Side-chain changes in a nanobody against bis(5'-nucleosyl)-tetraphosphatase

The target is bis(5'-nucleosyl)-tetraphosphatase [asymmetrical].

Target sequence: MRRERSAGAVVFNPKIKKYLLLHYPTGHWDFPKGHVEKGEKDVEAAKREIFEETGLEIEILFGFNEIIKYHFKEHGMLIEKKVVYFLGITEKEEVRLSYEHDGYAWLSYEDALNRITYDLSKKVLMKAHLFLQNLGYSS

Starting nanobody, numbered sequentially along the chain: EVQLVESGGGLVQAGGSLRLFCAASGFTISDYEVAWLRQAPGKRREWVALILSDGSTKYADSVKDRFTISRDNAKNTVSLQMNSLKPEDTAIYFCARTVHGNITLWGQGTQVTVSS

All structures and shifts in binding described here are computed predictions, and none is confirmed by measurement.

The first step makes E33D in CDR1 with G101T and N102D in CDR3, and computed binding goes up. The binder's shorter Asp33 hydrogen-bonds to target His28, where Glu33 bonded to Tyr118. Gly101 offered only backbone hydrogen bonds, to target Thr26 and Tyr118, whereas Thr101 rests against Tyr24, His28 and Asp30 and bonds to Lys33. Asp102 keeps the asparagine's bond to target Tyr70 and trades contact with Phe72 for salt bridges to Lys33 and Lys81. An acid plausibly suits these lysines, though no single change can be credited. This design becomes the reference, the one on which later changes are made and judged.

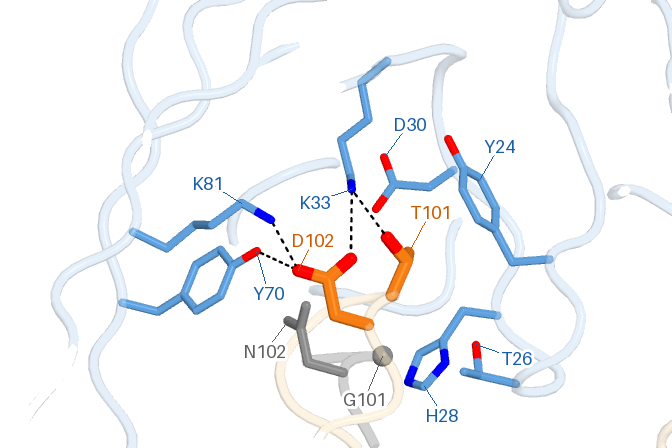
G101T and N102D near target Tyr24, His28, Lys33, Tyr70 and Lys81, with old side chains in gray, new ones in orange and target residues in blue. Each close-up shows one of several predicted models, with close polar atoms joined by dashes; the text follows the consensus of the predictions, so the two can differ.

Next, D33N is predicted to be severely damaging. The binder's Asp33 bonded to target His28, and with asparagine there is no reliable model of the complex. The two side chains are nearly the same size, which suggests that the negative charge, or the carboxylate's way of accepting hydrogen bonds, matters here. Asp33 stays.

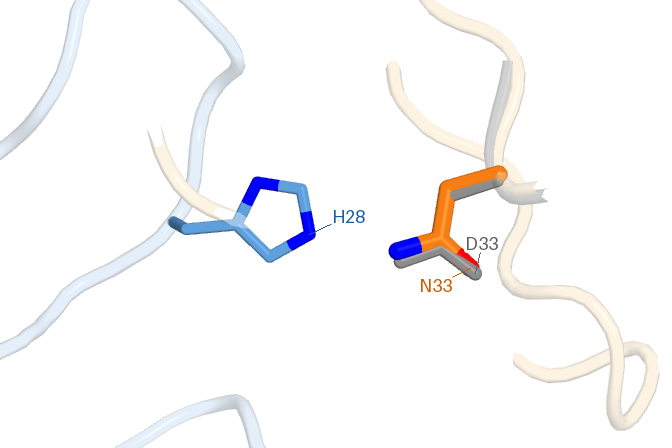
D33N beside target His28, with the variant laid onto the reference's pose.

With H100P and T104L in CDR3, the design ranks far lower. The binder's His100 bonded to target His28 and Asp30 and lay against Lys33, Tyr70 and Tyr118, while Thr104 touched Phe72. The variant cannot be placed with confidence. Proline restricts the backbone and lacks an amide hydrogen, so it may distort the loop, but the leucine could also be responsible. Neither is kept.

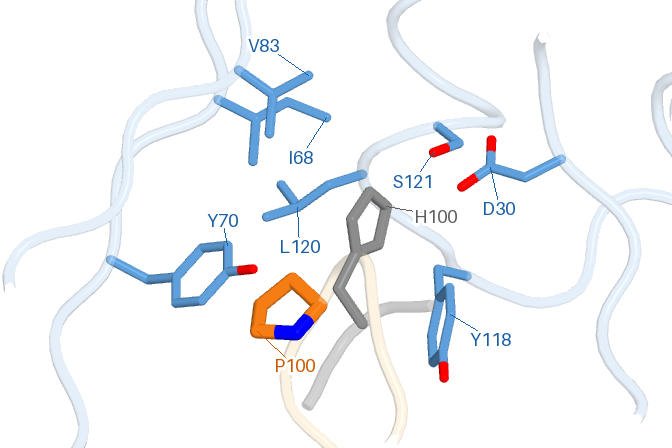
H100P among target Asp30, Ile68, Tyr70, Val83 and Tyr118.

Pairing Y32F in CDR1 with I103F in CDR3 is predicted to be advantageous. Binder residue 32 only grazes target Phe72 and Lys73, with or without its hydroxyl. Ile103 met target Thr26, and the broader Phe103 also covers Pro25, although binder Arg97 loses a hydrogen bond to the backbone of Lys73. Aromatic rings sit well against proline, a possible source of the gain, but the changes are not separated. Both enter the reference.

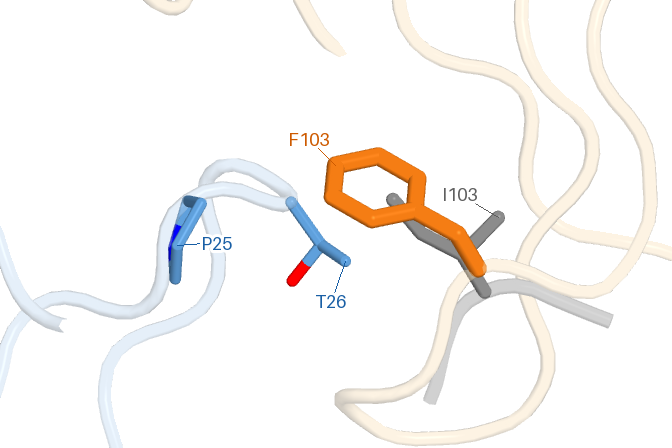
I103F next to target Pro25 and Thr26.

A35H in CDR1 and L50N in CDR2 together are predicted to destabilize the complex greatly. The binder's Ala35 lightly brushed target Thr26, and Leu50 lay over Gly27 and His28. No trustworthy pose emerges for the variant. Histidine may be too bulky for the alanine's space, or asparagine too polar to replace the leucine. The reference stands.

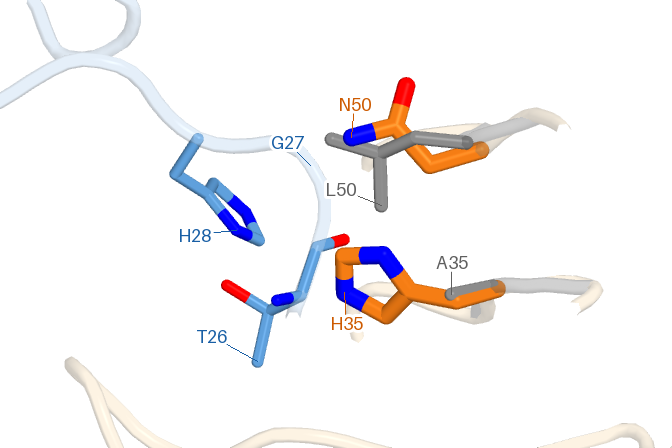
L50N and A35H near target Thr26, Gly27 and His28, with the variant laid onto the reference's pose.

Computed binding falls steeply with D33K. In the current reference, binder Asp33 both touches and hydrogen-bonds to target His28 and Tyr118, while the lysine variant has no dependable pose. A long, positive side chain that cannot accept hydrogen bonds is probably a poor substitute for the acid, and it is dropped.

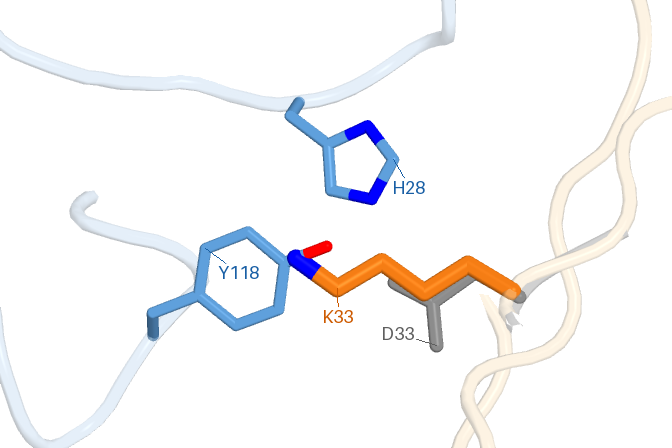
D33K near target His28 and Tyr118, with the variant laid onto the reference's pose.

The next step combines H100Q, T101G and D102E in CDR3, and it ranks lower. Binder Gln100 still lies against target Tyr70 and Tyr118 but lacks the histidine's backbone bonds to His28 and Tyr118. Gly101 bonds to Tyr118 through its backbone, giving up the threonine's hold on Tyr24, His28 and Lys33. Glu102 keeps the salt bridge to target Lys81 and reaches Tyr70 and Phe72. Binder Asp33 and Leu50 also loosen from His28, so the losses around that histidine may outweigh what glutamate adds. None of the three is retained.

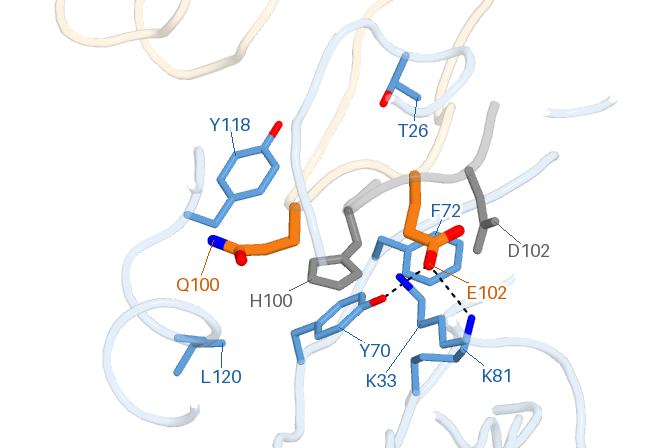
H100Q and D102E among target Lys33, Tyr70, Phe72, Lys81 and Tyr118.

D33F is predicted to be very damaging. The binder's new ring leans on target His28 and Thr117, but it cannot make the aspartate's hydrogen bonds to His28 and Tyr118. Binder His100 also loses its backbone bond to Tyr118, while Arg97 regains one to the backbone of Lys73. Nonpolar contact apparently does not replace the acid, so Asp33 remains.

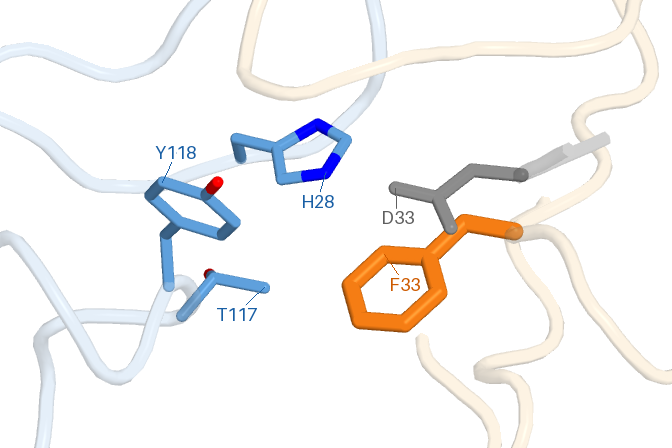
D33F beside target His28, Thr117 and Tyr118.

H100L, alone in CDR3, is predicted to stabilize the complex. Like the histidine, binder Leu100 nestles against target Tyr70 and Tyr118, and it adds Lys81. Its backbone keeps the bond to Tyr118 and switches from His28 to Lys33. Elsewhere, binder Val2 meets target His75, the backbone of Asp31 bonds to Tyr70, and Arg97 forms a salt bridge with Glu74. A branched hydrophobic side chain seems to suit the tyrosine rings and may seat the whole nanobody better. Leu100 joins the reference.

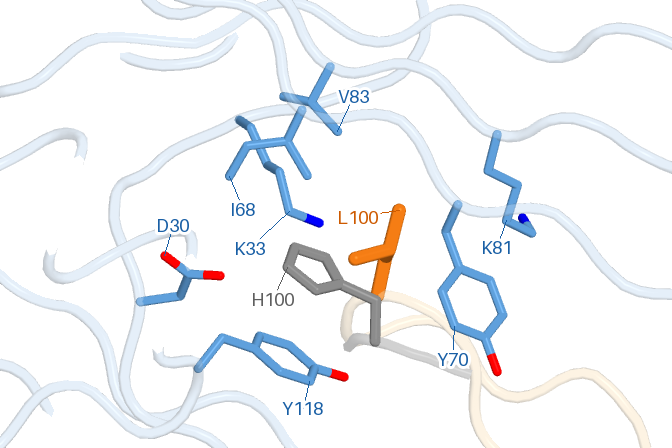
H100L among target Lys33, Ile68, Tyr70, Lys81, Val83 and Tyr118.

T98V in CDR3 is predicted to be tolerated, with little difference either way. Valine has threonine's shape with a methyl in place of the hydroxyl, and it keeps contact with target Thr26 while adding His28. Binder Asp102 gains a salt bridge to Lys33 and is no longer close to the like-charged Glu4. These shifts look helpful but bring no clear gain, and the reference keeps Thr98.

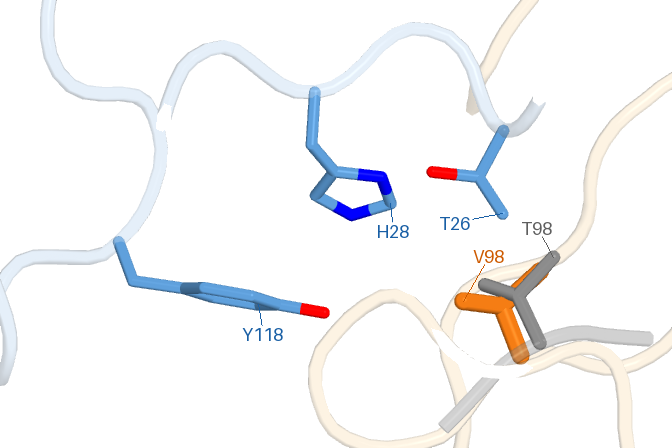
T98V near target Thr26, His28 and Tyr118.

With L50I in CDR2 plus R97K and F103V in CDR3, computed binding drops sharply. Binder Ile50 keeps target His28 but loses Gly27, and Lys97 preserves the salt bridge to Glu74. Val103 scarcely reaches Thr26, where phenylalanine covered both it and Pro25. Binder Thr101 also stops resting on Lys33. Thinner coverage of the target's stretch from Pro25 to Gly27 may contribute, though the blame cannot be assigned to one change. All three are discarded.

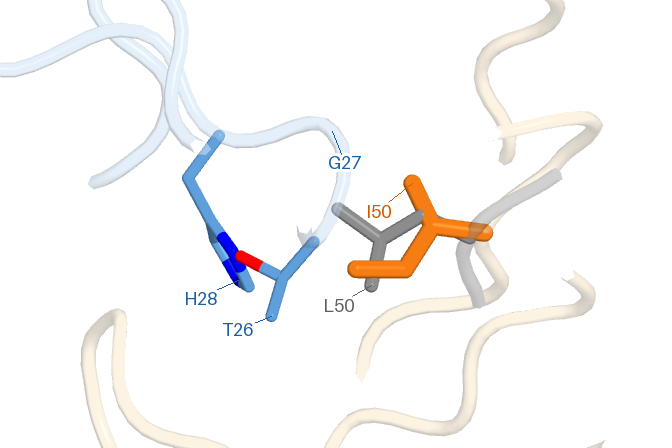
L50I beside target Thr26, Gly27 and His28.

Combining T98V with T104L ranks much lower. The nanobody shifts on the target, Val98 loses its footing on Thr26, and Leu104 only skims Glu4 and Lys81, the latter already brushed by Thr104. Binder Asp31, Leu100 and Thr101 lose contacts with target Tyr70, Lys81 and Lys33, respectively. Since T98V alone is neutral, adding the leucine appears to unsettle the loop in this setting. The reference is unchanged.

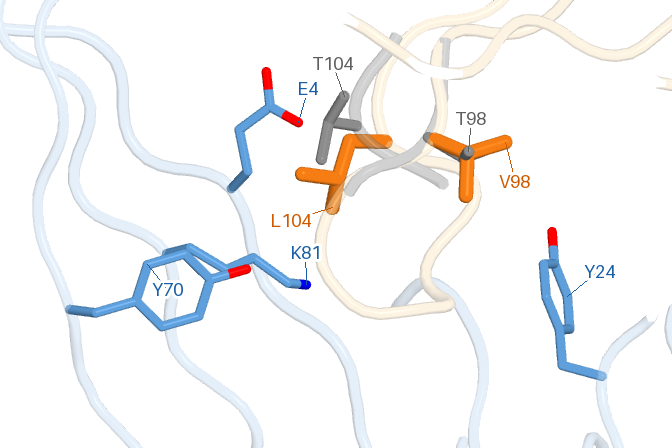
T104L and T98V near target Glu4, Tyr24, Tyr70 and Lys81, with the old binder laid onto the new pose.

S53T in CDR2 together with T98V leaves computed binding about level. Binder residue 53 makes no lasting contact as either serine or threonine. Val98 again touches target Thr26 and His28, and Asp102 again pairs with Lys33. The added methyl at 53 seems to make little difference, and neither change is adopted.

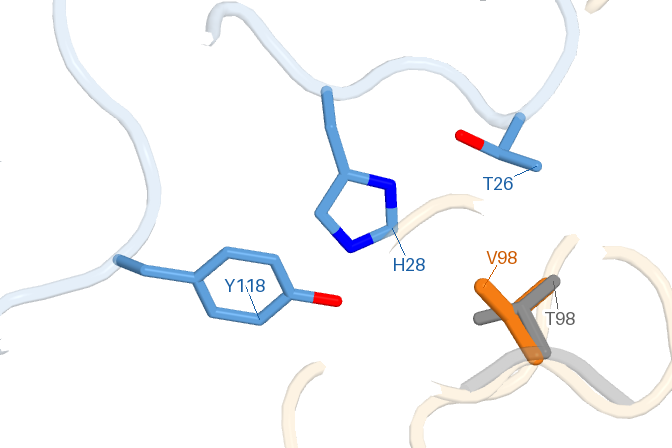
T98V alongside target Thr26, His28 and Tyr118.

The CDR3 trio T98V, F103V and T104L ranks about the same as the reference. Binder Val98 adds target His28, Val103 gives up Pro25 and most contact with Thr26, and Leu104 settles on Phe72. Binder Ala35 now meets Thr26 and Asp102 pairs with Lys33, while Leu100 no longer leans on Tyr118. Adding F103V thus cancels the predicted damage of the T98V and T104L pair, perhaps because a smaller residue at 103 lets the loop accommodate leucine. It also shows that Phe103 is replaceable in some settings. The reference is kept.

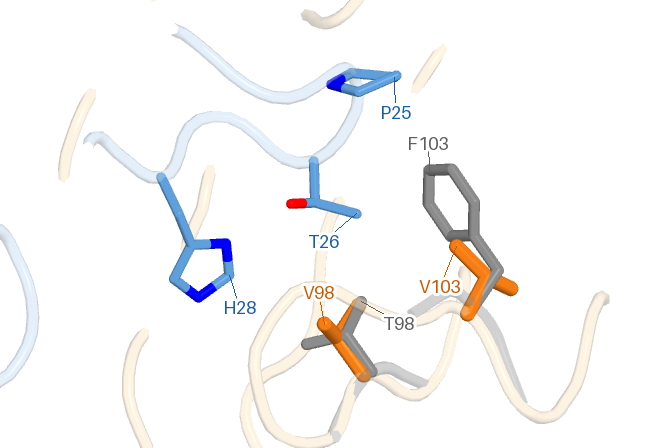
T98V and F103V near target Pro25, Thr26 and His28.

F32I, L50N and L100M, one in each CDR, are predicted to be strongly destabilizing. Binder Ile32 loses the phenylalanine's contact with target Phe72. Asn50 swaps leucine's packing on Gly27 and His28 for hydrogen bonds to the backbone of Thr26 and Gly27. Met100 keeps Tyr70 and Tyr118 but loses Lys81, and its backbone bonds to His28 instead of Lys33 and Tyr118. Binder Asp102 and Thr104 gain contact with Phe72, but Val2 leaves His75, Asp31 its bond to Tyr70 and Asp33 its bond to His28. The new contacts apparently cannot offset such scattered losses, and the set is rejected.

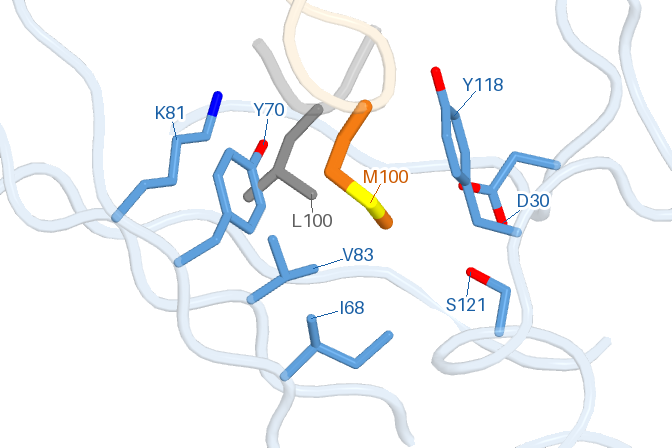
L100M among target Asp30, Ile68, Tyr70, Lys81, Val83 and Tyr118.

K58Y in CDR2 with T104L sends computed binding far down. Binder Lys58 had no stable partner and Tyr58 just grazes target Thr117, while Leu104 loses even the threonine's faint touch on Lys81. The pose moves, separating binder Asp33 from His28 and breaking the bond between Asp31 and Tyr70, although the backbone of Leu100 gains a bond to His28. The changed residues' own contacts do not explain the shift, but it echoes the other shifted pose with Leu104 beside Phe103. Neither change is carried forward.

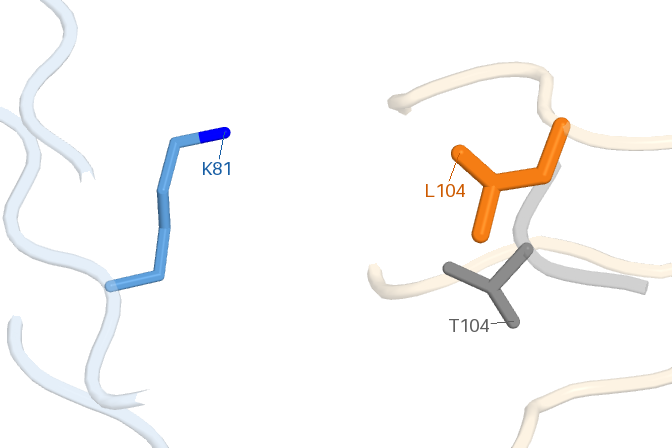
T104L near target Lys81.

The best design overall is the reference reached with H100L, carrying Y32F, E33D, H100L, G101T, N102D and I103F. It ranks far higher than the start, and its interface is modelled with confidence.

Final sequence: EVQLVESGGGLVQAGGSLRLFCAASGFTISDFDVAWLRQAPGKRREWVALILSDGSTKYADSVKDRFTISRDNAKNTVSLQMNSLKPEDTAIYFCARTVLTDFTLWGQGTQVTVSS

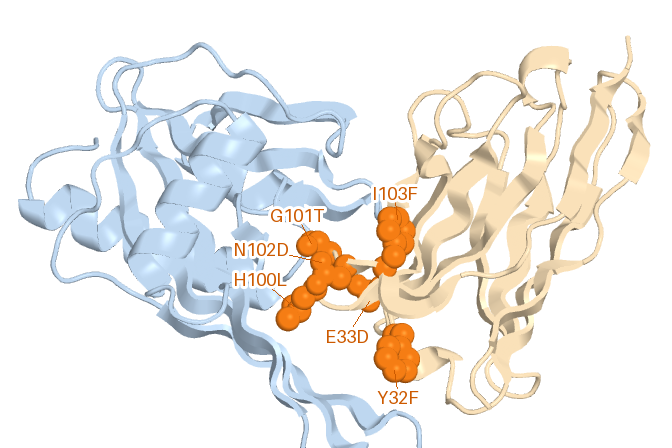
The whole final complex, with the target in pale blue, the binder in pale orange and side chains that differ from the start as orange spheres.

Against this target, the predictions favor an acid at binder position 33, where aspartate bonds to target His28 and Tyr118, and leucine at 100, against Tyr70 and Tyr118. These positions have the clearest evidence, from single changes. With support only from combined changes, they also favor threonine at 101 to meet target Tyr24, His28 and Lys33, aspartate at 102 facing Lys81, and phenylalanine at 103 over Pro25 and Thr26. Binder Trp47 and Leu50 provide hydrophobic cover around target Gly27, Phe32 and Val99 lie against Phe72, and Arg97 pairs with Glu74. Position 98 accepts threonine or valine, and 53 appears to accept serine or threonine.

The predictions argue against an amide, a base or an aromatic ring at binder position 33, and against leucine at 104 while Phe103 is present. Replacing Leu50, putting histidine at 35 or putting proline at 100 also calls for caution, although each fares badly only in the company of other changes.